# Mutating a nanobody against a Sphingomonas protein

The target is a pyrroline-5-carboxylate reductase catalytic N-terminal domain-containing protein from an unclassified Sphingomonas.

Target sequence: MKIAVIGTGRVGSAIAPNIAAAGHDVVYGVRDPADPKHAGGDGIARRSTADAAAWADIIVLAIGWDAVDGALATMGPITGKILIDPINPYDFRNNLAPLIAPDQSAAVLLQAKTDAVVVKALNQVGSGVMADAPVRRIKPLQFVAADDATAKAAVMQLLTDIGFDVRDAGGLDYARELEGMARLWIAQAFGLGLAPTMGWALTGPDA

Starting nanobody, numbered sequentially along the chain: QVQLQESGGGLVQPGGSLRLSCAASGTDRKLENMGWYRQAPGKERELVASIAEFDIILYAESVEGRFTISRDNVKNTLYLQMNSLKPEDTAMYYCRDIDTDSWGQGTQVTVSS

Folding the sequences together gives this model.
């Protein structure tokens, strides 16, 4: 599959190498691909956000909530493409204060802004867990929420390929709960009692 | 192994201020995930504030608006500015490197008239 990762921050740089290693075609979408700061040694092409989005089948929006409107405007037409939303709509510098109303989610608000098919995923653990997921003895859990069954299946396969234990979370309205799961993970990982290397696991009676 | 040394504790009156420092040594690694914790006599150790990757900053509800965590990456030093101190802030204050679960020996803060 052709994957565009919009942004080269911690989330984008954690997953793009794993996507490439799994045999998919991946590029970064960046504001200025000629900027020397993008001279990375990871072998993954940098393109403008518009060029990356036009080329891709699946777009990962690895940016902050405040950058969403600008990124959508820059991408241009993405009708019918899959848009993965890994965004946690919290003010990280202000004790995880919510950036949106408590009855909303970033994914549902994003779906209202675009004709792309929004899928909620890759928001539930820290970037370190995402980066080393392929080599972990126990695969970290990753839920996927979406309304479109074909888009959900494609994203679930992609996340399986990059080392997650992937589960269907239901419709896109469950994205609010997945965003809450991320808030809980951050509080546990950087508070007392847990470590940022920890991921989620789903256990059952037939282990 | 990283070694952590707290300083800046002491006796202060209610409403006063203190600035705690935590100097890290014994590593060249960037100490990205760090925190301040405290333990009062007869109580469990609790988070005061942490500063982490993505510039994530967490505060305990009891100190929000009064305490400020910060760091100097050049000096490899973590800070806690404590303003408007209350008697209930009296505790041993500990610095922690979250990634290695390494703790300093602590510095005593006592808020009393």
């Amino acid at each position: 599959m052709k994957i565009a990762v919009i942004g080269t921050g911690r989330v984008g740089s954690a997953i793009a190498p794993n996507i490439a290693a799994a045999g998919h075609d991946v590029v970064y979408g960046v504001r200025d691909p000629a900027d020397p700061k993008h001279a990375g040694g990871d072998g993954i092409a940098r393109r403008s956000t518009a060029d990356a989005a036009a080329w891709a089948d699946i777009i990962v929006l690895a940016i902050g909530w405040d950058a969403v409107d600008g990124a959508l405007a820059t991408m241009g037409p993405i009708t019918g493409k899959i848009l993965i939303d890994p965004i946690n709509p919290y003010d990280f510098r202000n004790n995880l204060a919510p950036l949106i109303a408590p009855d909303q989610s970033a994914a549902v608000l994003l779906q209202a802004k675009t004709d792309a098919v929004v899928v909620k995923a890759l928001n539930q653990v820290g970037s370190g867990v995402m980066a080393d997921a392929p080599v972990r003895r126990i695969k970290p859990l990753q839920f996927v929420a979406a309304d479109d069954a074909t888009a959900k299946a494609a994203v679930m396969q992609l996340l399986t390929d990059i080392g997650f234990d992937v589960r269907d979370a239901g419709g896109l309205d469950y994205a609010r709960e997945l965003e809450g799961m991320a808030r809980l993970w951050i509080a546990q990982a950087f508070g007392l009692g847990l470590a940022p290397t920890m991921g989620w696991a789903l256990t059952g009676p037939d282990a | 192994q990283v070694q952590l040394q707290e300083s800046g504790g002491g006796l202060v009156q209610p409403g006063g201020s203190l600035r705690l420092s935590c100097a890290a040594s014994g590593t060249d690694r960037k100490l990205e995930n760090m925190g301040w914790y405290r333990q009062a006599p007869g109580k469990e150790r609790e988070l005061v504030a942490s500063i982490a990757e993505f510039d994530i900053i967490l505060y305990a509800e009891s100190v929000e608006g009064r305490f400020t965590i910060s760091r100097d990456n050049v000096k490899n030093t973590l800070y806690l500015q404590m303003n408007s101190l209350k008697p209930e802030d009296t505790a041993m204050y500990y610095c922690r490197d979250i990634d290695t679960d390494s703790w300093g020996q602590g510095t005593q803060v006592t808020v009393s008239s």

Nothing here is measured experimentally; both structures and binding effects are computational predictions.

## Candidate 1: N33→S

N33→S is predicted to lower affinity. In the binder's CDR1, N33 rests against the ring of target F190. Serine still reaches that ring, but binder I56 loses its contact with it, so the smaller side chain may loosen the fit around F190. The starting design remains the template, the best design so far and the basis for the next candidate.

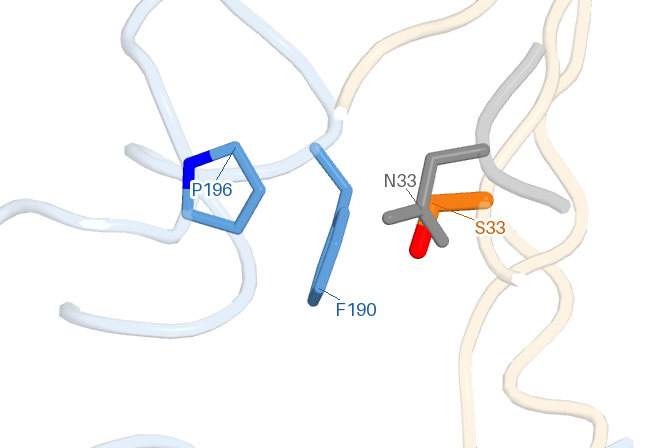
Binder N33→S beside target F190 and P196, with the old side chain in gray, the new one in orange and target residues in blue. In every panel, a dashed line is a polar contact in that particular model; the text goes by what most predictions agree on, which may be fewer bonds.

## Candidate 2: K30→S and F54→E

Predicted binding after K30→S and F54→E is much stronger. In CDR2, binder F54 lies against target R10, V11 and F92. Glutamate keeps only the R10 contact, while binder L58 gains one with target A187. An acid plausibly suits the positively charged arginine better than a phenyl ring does.

Binder position 30, in CDR1, has no stable contact before or after, but removing its lysine also makes the binder more negative, so the credit can't be assigned to either mutation alone. Both go into the template.

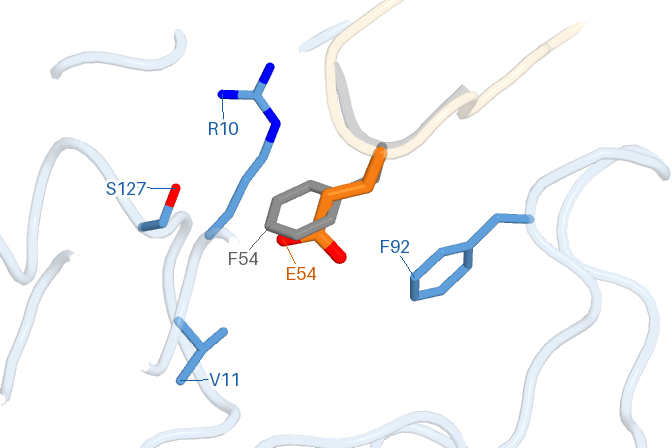
Binder F54→E with target R10, V11, F92 and S127.

## Candidate 3: R29→Y and L31→I

If R29→Y and L31→I are introduced, binding is expected to weaken. Neither CDR1 position engages the target consistently, with the old side chains or the new. The losses appear elsewhere: binder Y37 stops packing against target G191 and L192, and binder L58 leaves target A187. A change in loop shape could be responsible, but the direct contacts offer no explanation. The template is unchanged.

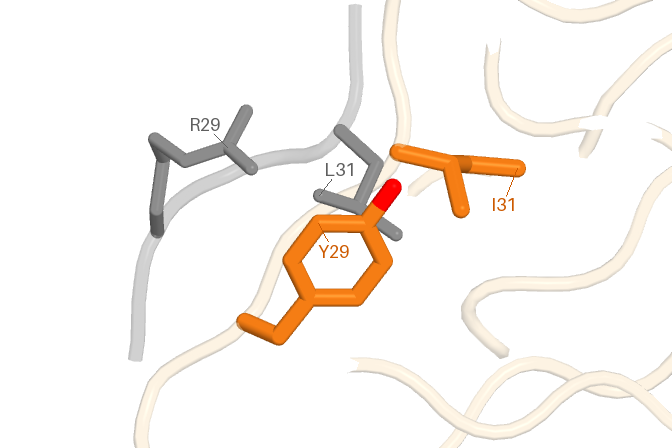
Binder R29→Y and L31→I, with no target residue near enough to draw.

## Candidate 4: D55→F and Y59→R

Relative to the template, the candidate with D55→F and Y59→R is predicted to bind better. Both positions are in CDR2. Binder D55 gives up a salt bridge with target R93, though phenylalanine still lies against that arginine, a partner that aromatic rings often suit. Binder R59 keeps the backbone hydrogen bond to target N95, packs against that residue and adds a hydrogen bond to target N94.

Elsewhere, binder E54 turns its contact with target R10 into a salt bridge, and binder E64 loses a hydrogen bond to target N95. Fuller contact with this target loop may explain the gain, though neither mutation is tested alone. Both are carried forward.

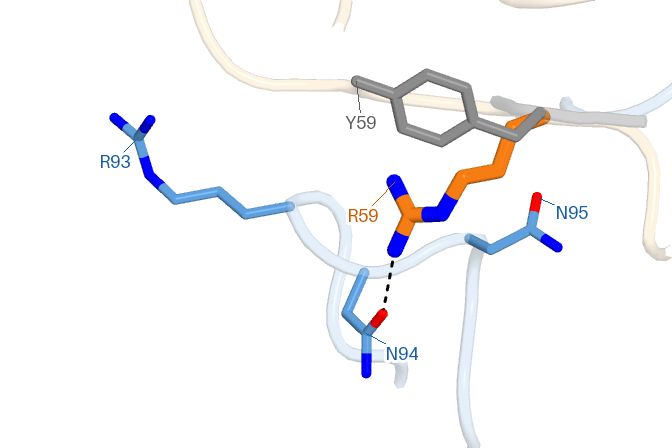
Binder Y59→R with target R93, N94 and N95.

## Candidate 5: L58→A and R59→P

The variant with L58→A and R59→P is expected to bind far less tightly than the template. No reliable bound arrangement emerges, so only the old contacts can guide us. Binder L58 sits among target L96, A187 and F190, and alanine would leave much of that hydrophobic space empty. Proline restricts the backbone and has no amide hydrogen, which could upset the bonding of binder position 59 to target N95. Neither mutation is kept.

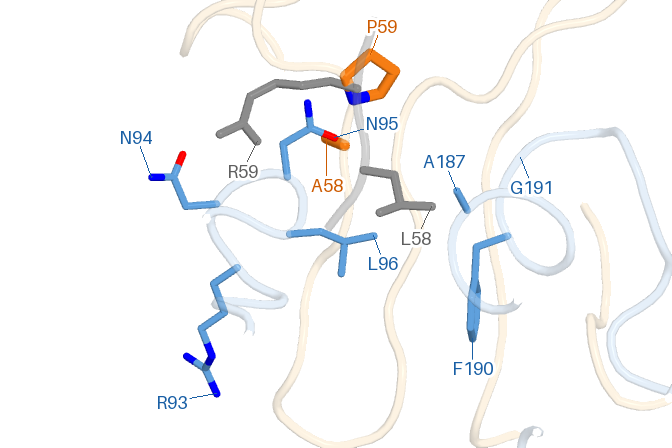
Binder L58→A and R59→P with target R93 to L96, A187, F190 and G191.

## Candidate 6: N33→W and A52→I

N33→W with A52→I is computed to lower affinity sharply. Both binder positions touch target F190 before and after, and tryptophan also reaches target R10. Despite some added contacts, the surroundings are disturbed. Binder S50 loses its hydrogen bond to the F190 backbone, binder Y37 switches its bond from the backbone of target G191 to that of F190, and binder L47 leaves G191. The extra bulk seems to change how F190 is seated. The template stays.

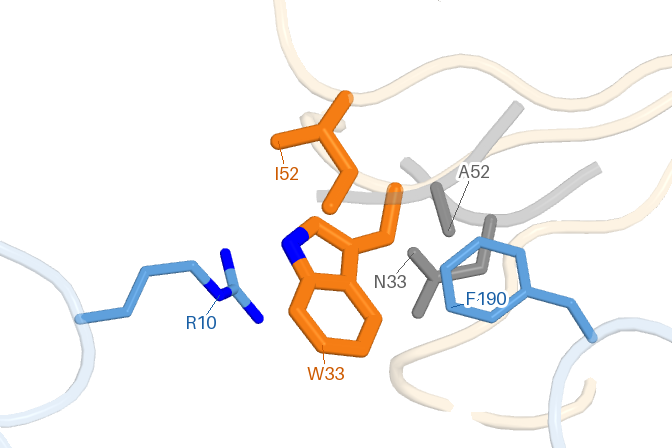
Binder N33→W and A52→I with target R10 and F190.

## Candidate 7: N33→M and E54→Q

Modelled binding after N33→M and E54→Q is much weaker. Neutral glutamine loses the salt bridge from binder position 54 to target R10 and finds no lasting replacement. Methionine touches target R10 and F190, as tryptophan does in candidate 6, and binder Y37, L47 and S50 show the same disturbance. Lost charge pairing and crowding near F190 may both contribute. The pair is dropped.

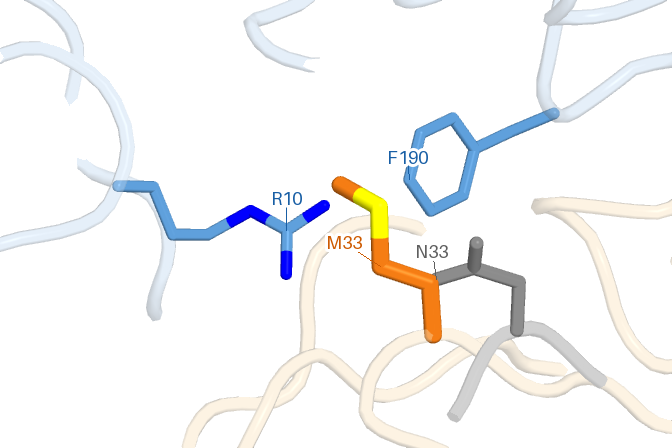
Binder N33→M with target R10 and F190.

## Candidate 8: R59→W

If R59→W is introduced, binding is predicted to improve. Tryptophan retains the backbone hydrogen bond to target N95 and lies against both N94 and N95, giving up arginine's hydrogen bond to N94. As this is a single mutation, the gain belongs to it. A broad ring covering the target's asparagines is apparently worth more than that hydrogen bond, and removing a positive charge near target R93 may also help. W59 enters the template.

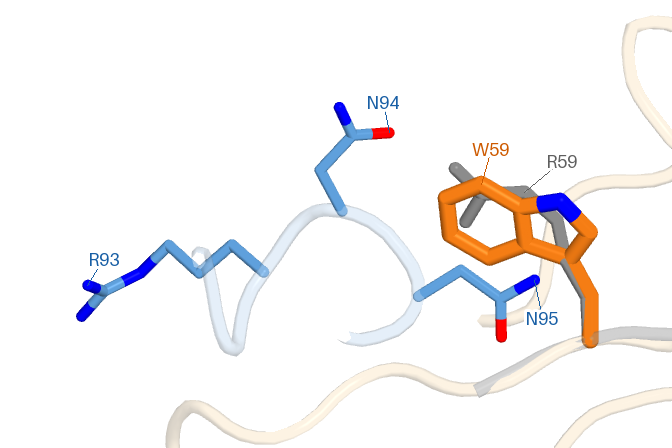
Binder R59→W with target R93, N94 and N95.

## Candidate 9: I57→N and L58→A

Compared with the template, I57→N with L58→A is predicted to bind far worse. The complex is too uncertain to read new contacts from. In the template, binder I57 pairs its backbone with those of target F92 and N95 and leans on target R93, while binder L58 meets the hydrophobic patch around target L96. Making one polar and the other small probably undermines this stretch of CDR2. Both mutations are discarded.

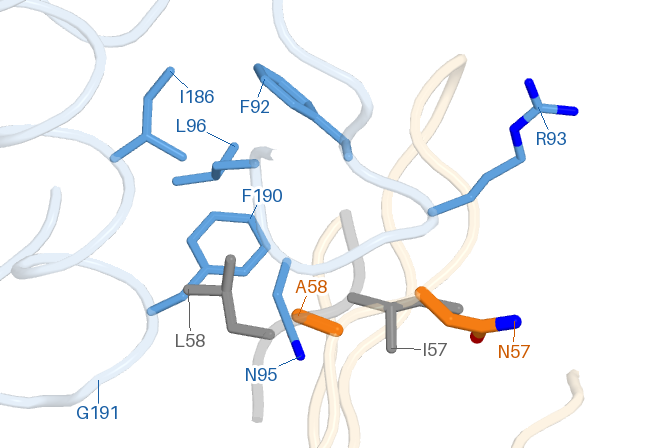
Binder I57→N and L58→A with target F92, R93, N95, L96, I186, F190 and G191.

## Candidate 10: I57→P and D99→N

The variant carrying I57→P and D99→N is expected to bind much less tightly than the template. It cannot be placed on the target with confidence. Proline is the likelier cause, since it cannot donate a backbone hydrogen bond where binder I57 pairs with target F92 and N95. Binder D99, in CDR3, only grazes target P196, although an effect there isn't excluded. The template is retained.

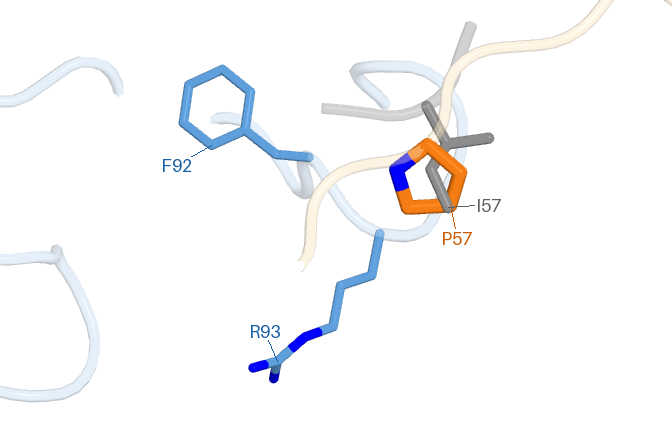
Binder I57→P with target F92 and R93.

## Candidate 11: S50→K and I56→L

S50→K with I56→L is predicted to reduce affinity greatly. There is no dependable model of this complex either. In the template's CDR2, the small S50 hydrogen-bonds to the backbone of target F190, and I56 fits against target F92, I186 and F190. Lysine may be too long for the first site, and leucine's different branching may fit the second poorly. Neither is adopted.

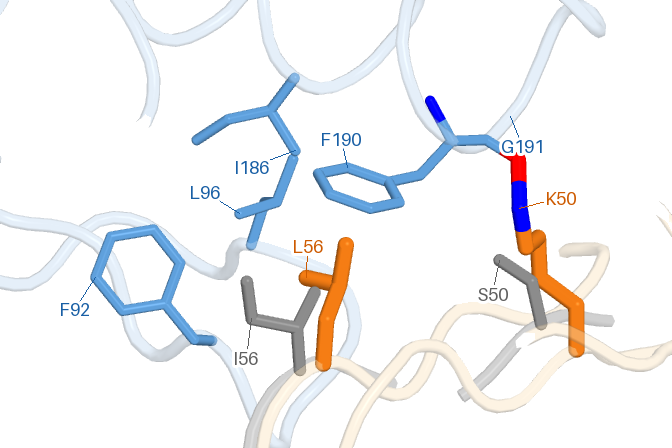
Binder S50→K and I56→L with target F92, L96, I186, F190 and G191.

## Candidate 12: S30→K and W59→Y

Computed binding after S30→K and W59→Y is much weaker. Both restore starting residues. Tyrosine keeps the backbone hydrogen bond to target N95 but lacks tryptophan's packing against N94 and N95. Binder E64 regains its bond to N95, while binder I56 loses touch with target I186 and F190. Reduced packing is a reasonable explanation, though binder K30 could matter through its charge even without a stable contact. The template keeps S30 and W59.

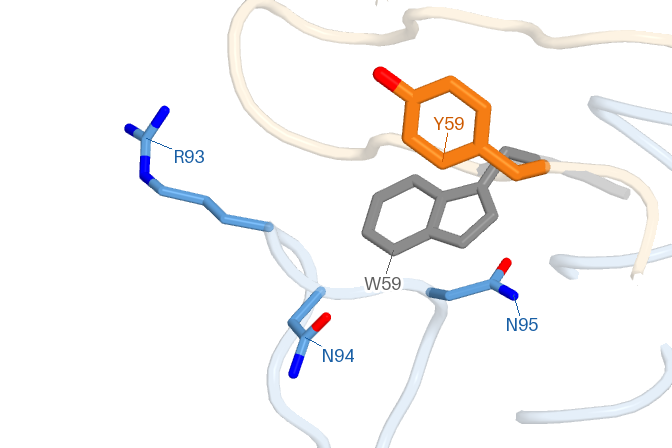
Binder W59→Y with target R93, N94 and N95.

## Candidate 13: L58→Y and W59→H

If L58→Y and W59→H are introduced, binding is expected to weaken greatly. Binder Y58 touches target A187 and G191 but misses L96 and F190, which suggests it cannot settle where leucine does. The smaller H59 holds on to target N95 but no longer covers N94. Binder Y37 also loses its hydrogen bond to target G191, and a new one from binder R96 to the target G193 backbone apparently doesn't compensate. The template stands.

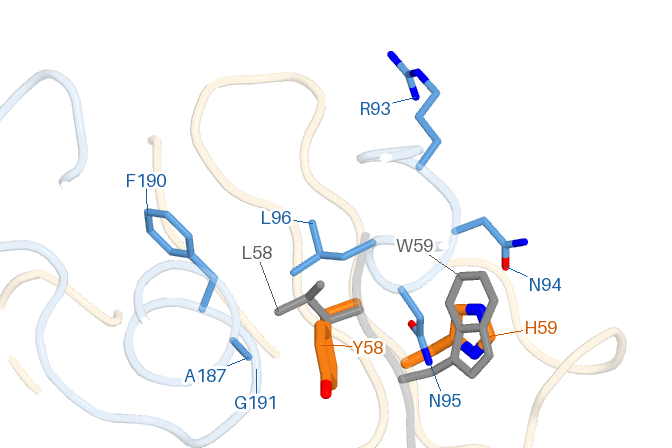
Binder L58→Y and W59→H with target R93 to L96, A187, F190 and G191.

## Candidate 14: S50→N and I98→S

Relative to the template, S50→N with I98→S is modelled as binding far worse. Binder N50 preserves the hydrogen bond to the target F190 backbone and adds packing there. In CDR3, however, serine loses the hydrophobic contacts that I98 makes with target F190 and P196. Binder Y37, I56 and L58 also come away from target L192, I186 and A187, respectively. Losing the isoleucine looks costly, but the larger residue at 50 may share the blame. Neither is kept.

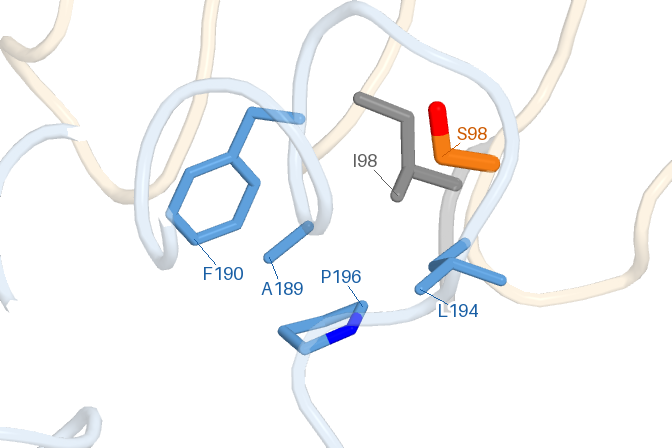
Binder I98→S with target A189, F190, L194 and P196.

## Candidate 15: N33→M and I57→W

The variant with N33→M and I57→W is predicted to hold the target far less tightly than the template does. Binder W57 keeps its backbone pairing with target N95 and rests against target F92, but loses the backbone bond to F92 and the contact with target R93. With methionine at 33, binder Y37 again switches partners and binder S50 again loses its hydrogen bond. That recurrence suggests crowding, without isolating it as the cause. The template is unchanged.

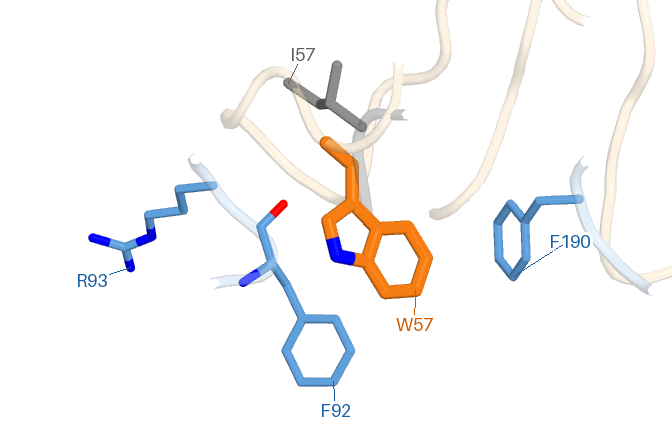
Binder I57→W with target F92, R93 and F190.

## Candidate 16: I98→V and D99→E

I98→V with D99→E is computed to cause a large drop in affinity. Binder V98 only brushes target A189, L194 and P196 and no longer reaches F190, while binder E99 has no persistent contact. Binder Y37, I56 and L58 lose the same packing as in candidate 14, although binder E54 gains a backbone hydrogen bond to target R93. Even one missing carbon at 98 may loosen the fit. Both mutations are left out.

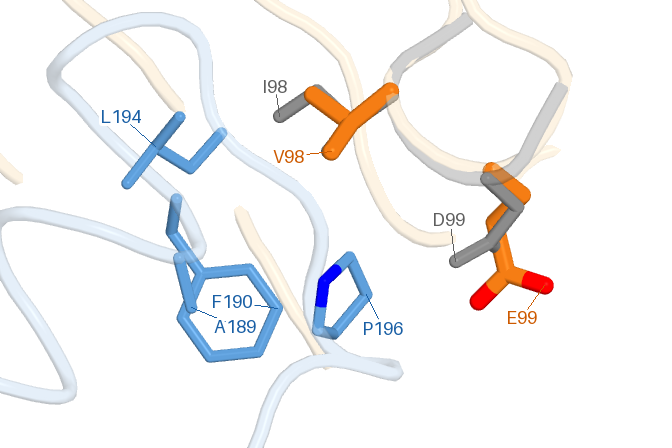
Binder I98→V and D99→E with target A189, F190, L194 and P196.

## Candidate 17: N33→I and E53→M

Predicted binding after N33→I and E53→M is weaker. Binder I33 keeps contact with target F190 and adds P196. In CDR2, M53 touches target R10 and F190 as glutamate does, but puts no negative charge beside the arginine. Target L192 trades binder Y37 for binder L47, and binder I56 and L58 lose some packing. Either the lost charge or the shifted fit could account for the result. The template stays.

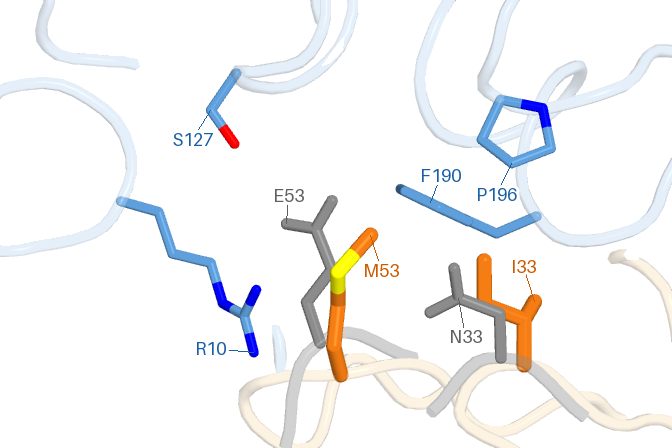
Binder N33→I and E53→M with target R10, S127, F190 and P196.

## Candidate 18: E53→D

If E53→D is introduced, binding is expected to stay about the same. The shorter acid forms a salt bridge and a backbone hydrogen bond with target R10, but gives up contact with target F190. The gain and loss plausibly cancel, and the template keeps E53.

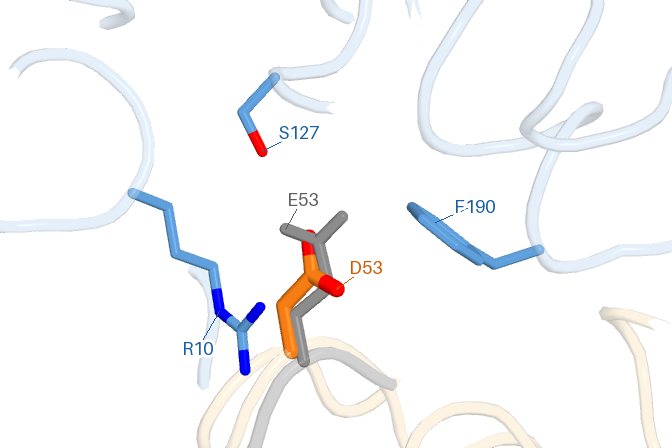
Binder E53→D with target R10, S127 and F190.

## The best design

Candidate 8 is the best overall, differing from the start by K30→S, F54→E, D55→F and Y59→W. It is predicted to bind far better than the starting nanobody, and its interface is modelled with confidence.

Final sequence: QVQLQESGGGLVQPGGSLRLSCAASGTDRSLENMGWYRQAPGKERELVASIAEEFIILWAESVEGRFTISRDNVKNTLYLQMNSLKPEDTAMYYCRDIDTDSWGQGTQVTVSS

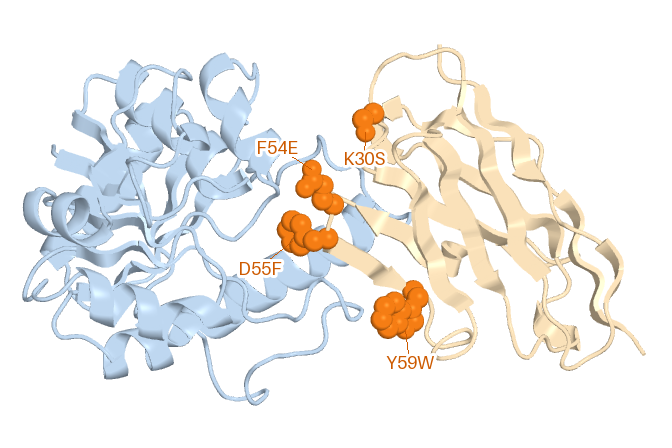
The whole final complex, with the target in pale blue, the binder in pale orange and side chains that differ from the start as orange spheres.

## What this target wants from a binder

The predictions favor a CDR2 that follows the target loop from F92 to L96. Binder I57 supplies backbone pairing, with the aliphatic I56 and L58 fitting the hydrophobic surface between that loop and target F190. A broad aromatic at binder 59 has the clearest support, as tryptophan is the only improvement made in isolation. Phenylalanine at binder 55 appears compatible with target F92 and R93.

Around target F190, they favor keeping the existing fit: asparagine at binder 33, small residues at 50 and 52, and isoleucine at 98. Framework Y37, L47 and W103, together with CDR3 R96, engage the adjoining target G191 and L192. Near target R10, they favor acids at binder 32, 53 and 54, with either glutamate or aspartate at 53.

The changes to avoid are prolines at binder 57 or 59, much smaller or larger side chains at 57 or 58, extra bulk around target F190, shortening binder 33 or 98, and neutralizing the acids facing target R10. Most of these warnings come from paired mutations, so the share owed to each position remains an inference.